Student: The target is acyl carrier protein. Which part of it does this nanobody face?

Target sequence: MVFERIRTIISTQLNIPEAHMEIDTSFVSELNADSLDIFQIVMALEEEFEIEIPEEYISKIDTIRDAVTYIKIHLGIIEE

Starting nanobody: EVQLVESGGGLVQPGGSLTLSCAASGFSVSNEMSAWYRQAPGKKRELVAGIYSSGNTDYMDSVKGRFTISRDNAKNSVYLQMNSLRAEDTAVYYCATRYRDGGRSRLVWGQGTLVTVSS

Predicted structure:
Amino acid sequence: MVFERIRTIISTQLNIPEAHMEIDTSFVSELNADSLDIFQIVMALEEEFEIEIPEEYISKIDTIRDAVTYIKIHLGIIEE
Amino acid sequence: EVQLVESGGGLVQPGGSLTLSCAASGFSVSNEMSAWYRQAPGKKRELVAGIYSSGNTDYMDSVKGRFTISRDNAKNSVYLQMNSLRAEDTAVYYCATRYRDGGRSRLVWGQGTLVTVSS
């Protein structure tokens, strides 16, 4: 599932247990991610899912749900 | 063929400087997200510096003010200027750049260049 894959990536990149993360967990306010952490997560997501995440969209990502939604739309998982 | 080649590594004394180069062939680095990672013996690879499509940059805390990532579109290359080097900067340094292959995007990685900081 997309959420679980994204959560595993974030856990690896930030060294935070997956159990501390839910769909609406905020990267900045709840996981204390800084701008380089966000860059690192984006690089890992683009590699894992083979997609591009535009820089302007990166600034709009606040929660894990935001990342999951973007990935699902661009992989066509929600709409075939 | 799509390739990144790092160069510029070597042995340097503490306080010294090195410029790492990452030359791309088979694709363009222009306006692509690129990064430098490093991996010291027995440690996990860590992100050192990143440069966005816009040219905006970010750095790990321990290298801020000492390292500068840059991109030269004319030379199709990404650079890491490393100043005030310390023993803890010793590592193999890797560059990675976003590559668009048809309708998909992925990262291309170089093979790495060794930097040793030792008196």

Tutor: It faces a mostly helical surface, where the target's hydrophobic L36, F39, V42 and M43 lie beside the acidic E46, E47, E50, E52 and E55. The structures and the effects on binding are all computed estimates, untested by experiment. Numbering runs sequentially along each chain, not by an antibody scheme, and each step is compared with the parent, the best design so far.

Student: The first substitution is S34T in CDR1, where serine only grazes the target's F39. What happens?

Tutor: The variant is expected to be a weaker binder, so the parent stays. It has no reliable pose, and that faint original contact doesn't explain the loss.

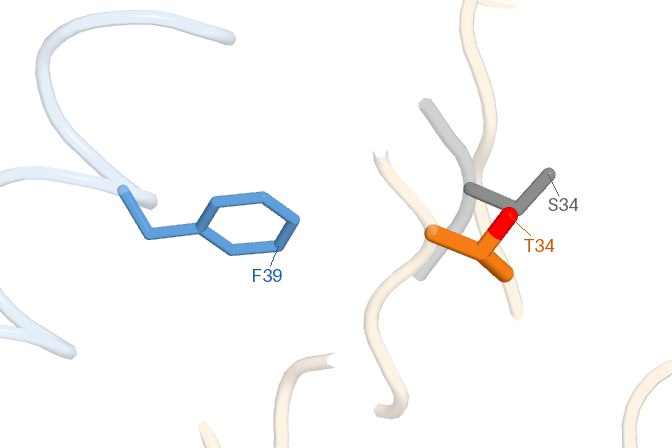
S34T near target F39, with the old side chain gray, the new one orange and target residues blue. These views use one predicted model apiece and draw its polar contacts as dashes; only those that persist from model to model count as bonds in the text.

Student: In CDR3, R98 forms salt bridges with the target's E46 and E52 and rests against E52. What about R98K?

Tutor: Predicted binding is about the same, and arginine is retained. Lysine packs and pairs with E46 but gives up E52, while the binder's S105 stops packing against target I51. Keeping a positive charge here may be enough.

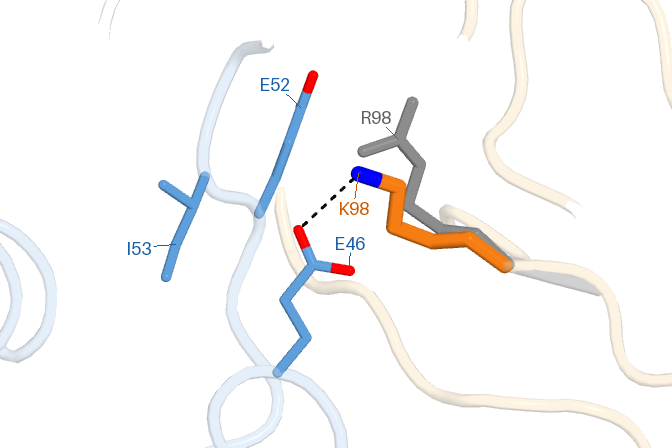
R98K beside target E46, E52 and I53.

Student: And N56Y in CDR2, where asparagine just brushes the target's E55?

Tutor: A weaker binder is expected, so it is set aside. The pose is uncertain, but a bulky, uncharged ring may be a poor neighbor for that carboxylate.

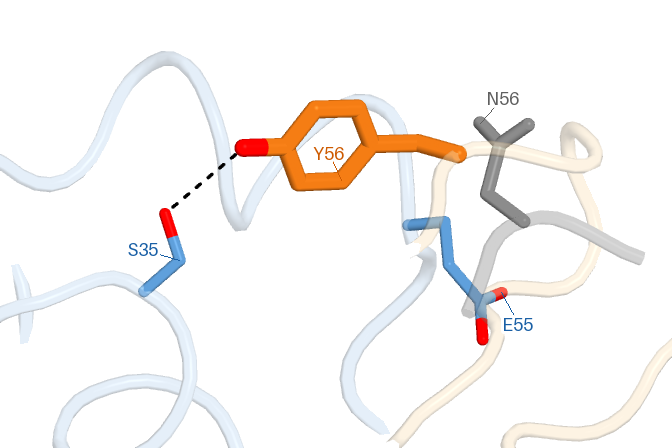
N56Y with target S35 and E55.

Student: S53V and D58Y come together in CDR2. S53 hardly reaches the target's E55, while D58 hydrogen-bonds to its S35 and lies against S35 and L36. How does the pair fare?

Tutor: It is expected to make a weaker binder, and neither substitution is kept. No dependable pose emerges, and either change could be responsible.

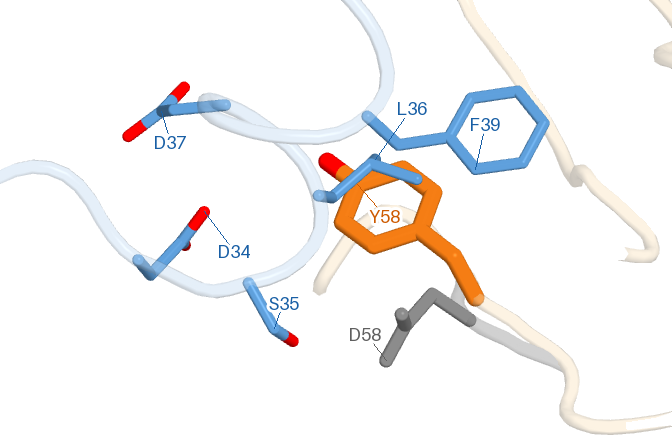
D58Y laid onto the parent's pose, near target D34, S35, L36, D37 and F39.

Student: G50, also in CDR2, makes only glancing contact with the target's L36 and F39. What does G50Y do?

Tutor: The prediction is a weaker binder with no settled placement, so glycine stays. Glycine has no side chain, and its sparse contacts need not mean there is room for a ring.

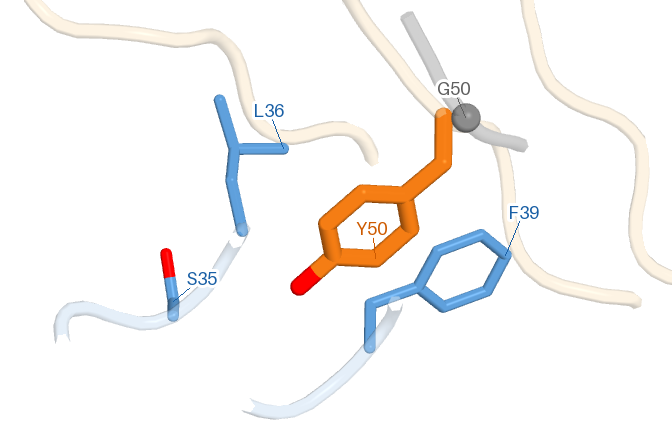
G50Y near target S35, L36 and F39.

Student: Suppose that glycine changes through G50V, together with L107V in CDR3, where leucine rests on the target's M43 and E47?

Tutor: This variant is also expected to be a weaker binder and is dropped. Valine might crowd position 50 or fall short at 107, but the pose is unreliable and the effects can't be separated.

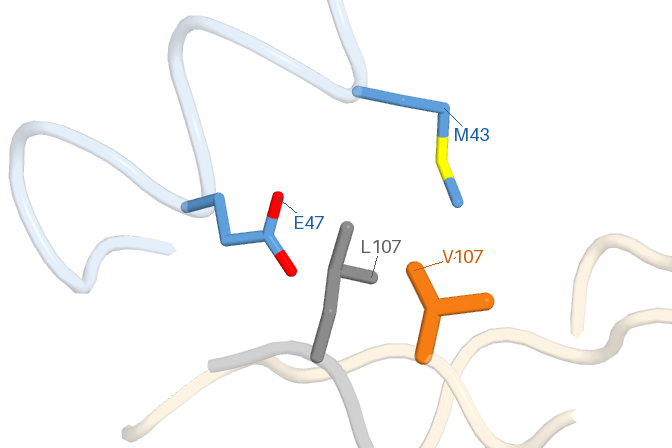
L107V beside target M43 and E47.

Student: What about N56D, at the asparagine that skims the target's E55?

Tutor: It is expected to give a weaker binder, leaving the parent in place. There is no trustworthy pose, though repulsion between aspartate and E55 is a plausible cause.

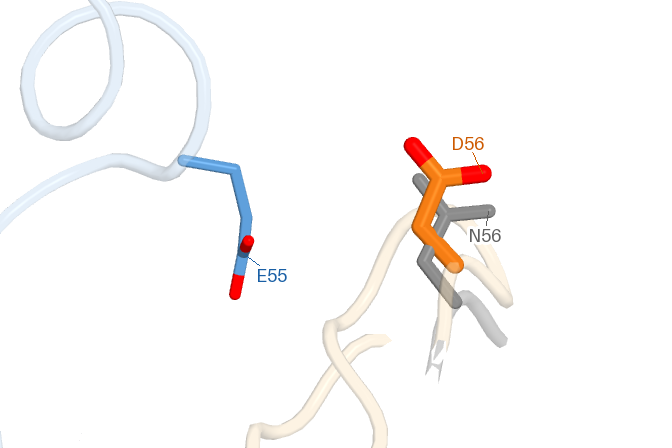
N56D beside target E55.

Student: S105 in CDR3 makes backbone-to-backbone hydrogen bonds with the target's E50 and I51, and packs against I51 and E52. What comes of S105V?

Tutor: A far stronger binder is expected, and it becomes the parent. Valine keeps the backbone bond to E50 and packs across E50, I51 and E52, while the binder's R104 now leans on E50 too. The backbone bond to I51 goes, as does the hydrogen bond from binder W109 to target E47. Valine's branched side chain favors an extended backbone, so it may steady CDR3 while covering more of this target loop.

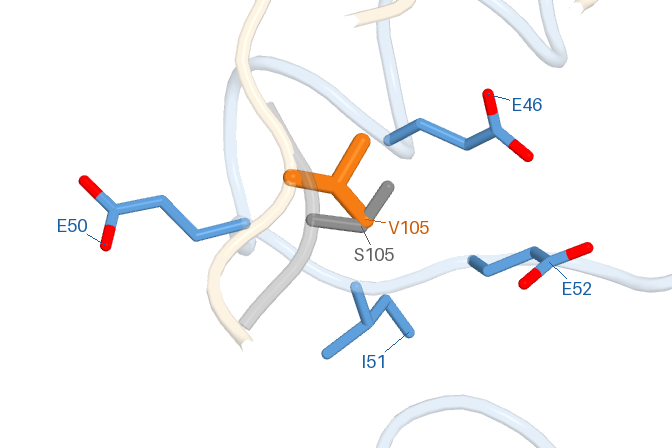
S105V among target E46, E50, I51 and E52.

Student: On that parent come G50W and D58I. The glycine lies at the edge of the target's L36 and F39, and the aspartate touches L36 and bonds to S35. What is the result?

Tutor: The pair is expected to be a far weaker binder, with no credible pose, and is discarded. Crowding by tryptophan would fit the other substitutions at position 50, but isoleucine's share is unknown.

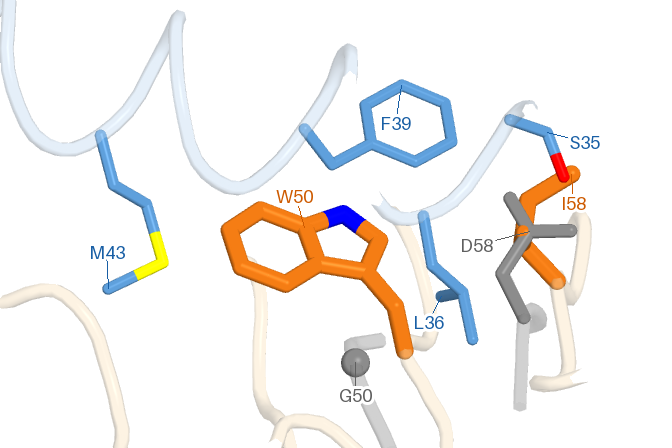
G50W and D58I with target S35, L36, F39 and M43.

Student: The binder's A35 in CDR1 sits against the target's F39 and M43, and its Y52 in CDR2 against F39, E55 and I58. How do A35S and Y52F do together?

Tutor: They are expected to produce a much weaker binder, so both original residues remain. The complex can't be placed with confidence. Putting a hydroxyl against a hydrophobic patch could be costly, as could removing tyrosine's, and this step doesn't distinguish them.

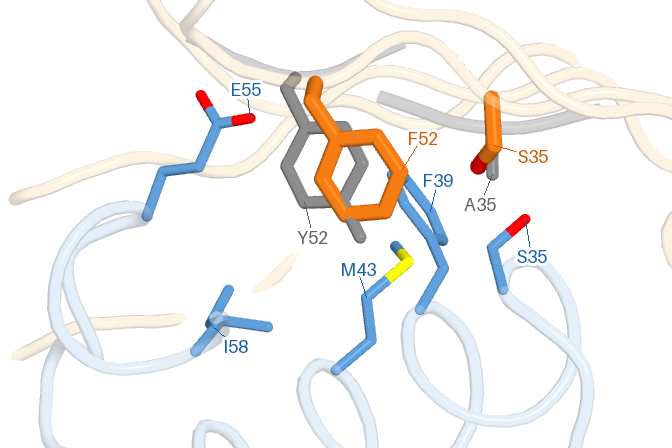
A35S and Y52F with target S35, F39, M43, E55 and I58.

Student: Next are S53D and V105T. S53 is on the fringe of the target's E55, and V105 lies along its E50, I51 and E52. What follows?

Tutor: A weaker binder is predicted, and the parent stands. D53 brings negative charge close to the target's E52 and E55. T105 keeps the backbone bond to E50 and adds a hydrogen bond to I51's backbone, but packs only against I51. Repulsion, reduced packing or both could account for it.

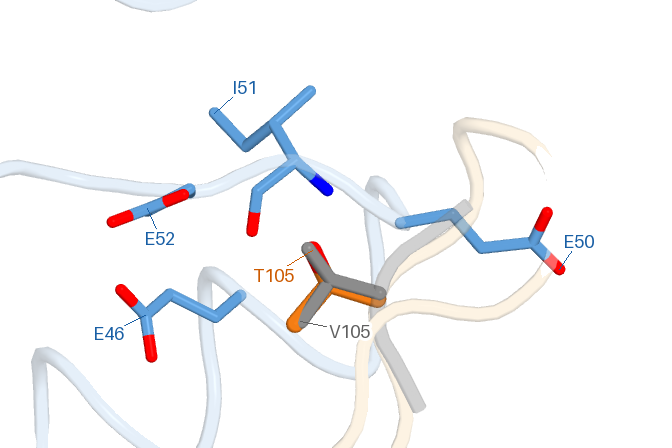
V105T among target E46, E50, I51 and E52.

Student: And A35V alone, at the alanine that meets the target's F39 and M43?

Tutor: That is expected to be a far weaker binder, so alanine stays. With no reliable pose, the reason is an inference: the space may fit a methyl group and little more.

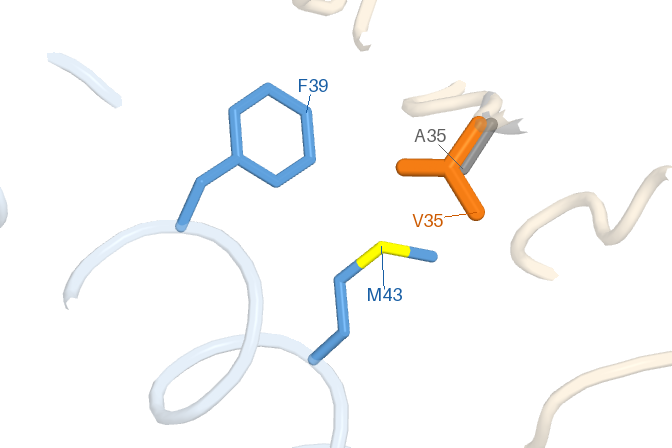
A35V beside target F39 and M43.

Student: M33 in CDR1 lies across the target's F39, V42 and M43. What is the effect of M33G?

Tutor: The expectation is a much weaker binder without a clear pose, and methionine is kept. Glycine removes the whole side chain, probably leaving that hydrophobic surface poorly covered.

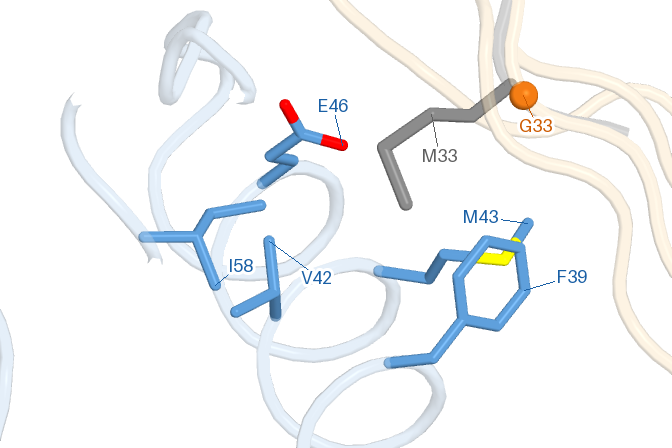
M33G with target F39, V42, M43, E46 and I58.

Student: In this parent, N56 hydrogen-bonds to the target's E55, while D58 still bonds to its S35 and touches L36. What about N56R with D58V?

Tutor: Together they are expected to make a stronger binder, and both carry forward. R56 forms a salt bridge with E55. V58 gives up the hydrogen bond but packs against the target's S35, L36 and now F39. Opposite charges and added hydrophobic contact both seem suitable, though neither substitution can be credited alone.

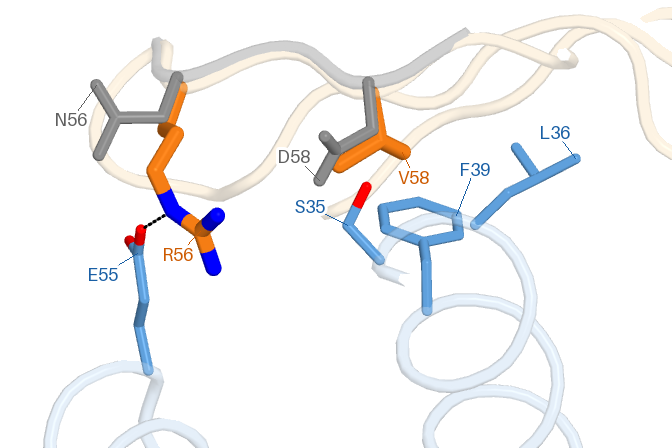
N56R and D58V with target S35, L36, F39 and E55.

Student: L107 still rests on the target's M43 and E47. How does L107Y compare?

Tutor: It is expected to be a stronger binder and takes over as parent. Tyrosine keeps those contacts and adds a hydrogen bond to target E46. Elsewhere, binder Y37 meets M43 and binder R106 forms a salt bridge with E50. The binder's M33 loses touch with M43, and its D61 is no longer near the like-charged target D34. A ring with a polar tip probably suits this border between hydrophobic and acidic surface, although the other shifts may contribute.

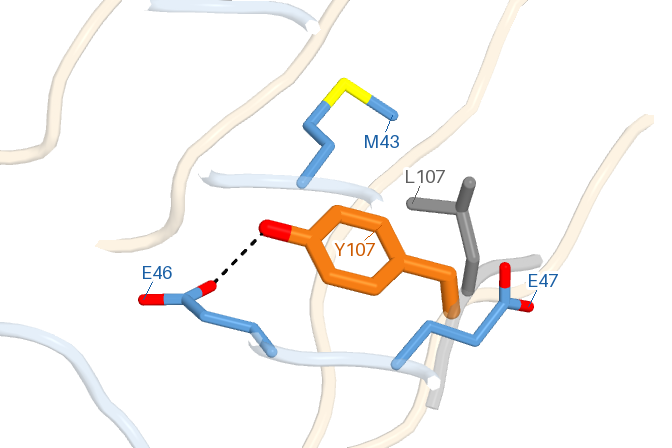
L107Y beside target M43, E46 and E47.

Student: What happens with Y52W, where tyrosine contacts the target's F39, E55 and I58?

Tutor: An about equally strong binder is expected, so tyrosine remains. Tryptophan holds the same contacts and also reaches target V42. The binder's M33 and W109 pick up M43, while its L47 loses F39. The added contacts bring no clear predicted benefit.

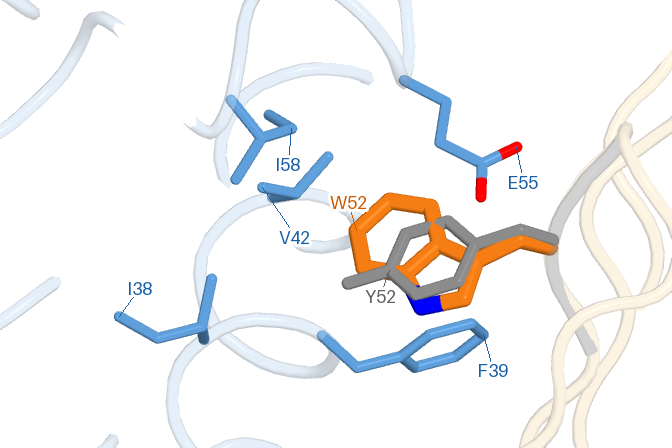
Y52W among target I38, F39, V42, E55 and I58.

Student: Y107 lies on the target's M43 and E47 and bonds to E46. What does Y107I give?

Tutor: The variant is expected to be a weaker binder and isn't adopted. Isoleucine still touches M43 and E47, but the E46 bond disappears, along with binder Y37's contact with M43. That suggests tyrosine offers something aliphatic side chains lack here.

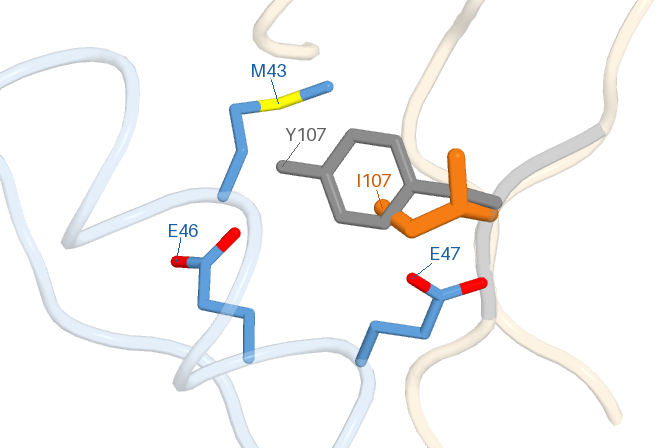
Y107I beside target M43, E46 and E47.

Student: And S34L, at the serine that scarcely meets the target's F39?

Tutor: A weaker binder is expected, so serine stays. Leucine still only grazes F39. The binder's Y107 gains packing against target E46, but its S54 loses a backbone hydrogen bond to E55. Taken with S34T, this hints that larger side chains here disturb their surroundings.

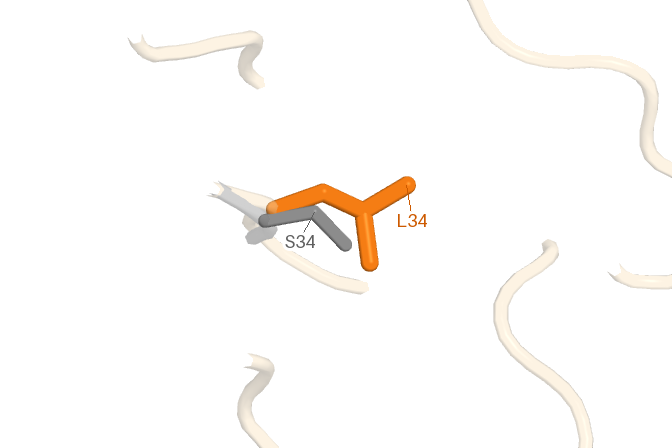
S34L, with no target residue close enough to be drawn.

Student: Which design comes out best overall?

Tutor: The one carrying N56R, D58V, S105V and L107Y. It is expected to be a far stronger binder than the starting nanobody, and its interface is modeled with confidence.

Final sequence: EVQLVESGGGLVQPGGSLTLSCAASGFSVSNEMSAWYRQAPGKKRELVAGIYSSGRTVYMDSVKGRFTISRDNAKNSVYLQMNSLRAEDTAVYYCATRYRDGGRVRYVWGQGTLVTVSS

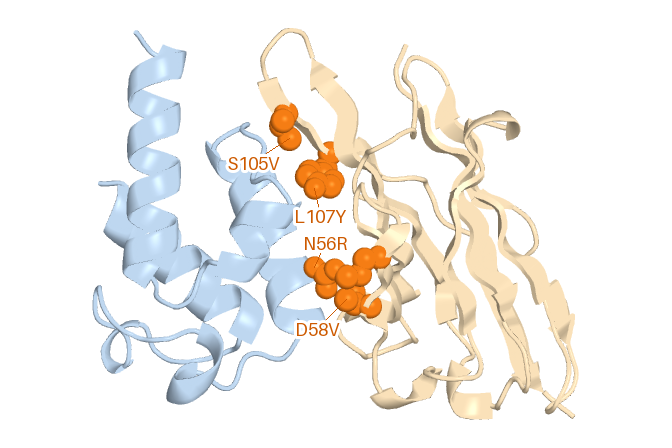
The whole final complex, with the target pale blue, the binder pale orange and side chains that differ from the start as orange spheres.

Student: So what does this target want from a binder?

Tutor: The predictions favor closely fitted hydrophobic cover around the target's F39, supplied by the binder's M33, A35, L47, Y52 and V58. Position 33 appears to need a substantial side chain and 35 a tiny nonpolar one, while 52 accepts tyrosine or tryptophan.

Around that patch, they favor positive charge facing the target's glutamates: R56 toward E55, arginine or lysine at 98 toward E46, R100 toward E52, and R104 and R106 toward E50. Valine at 105 suits the target loop, and tyrosine at 107 both covers M43 and bonds to E46.

They argue against enlarging the binder's S34, A35 or G50, stripping the side chain from M33, or putting tyrosine at 56. Acidic residues facing the glutamates are also best avoided, at 56 and possibly at 53.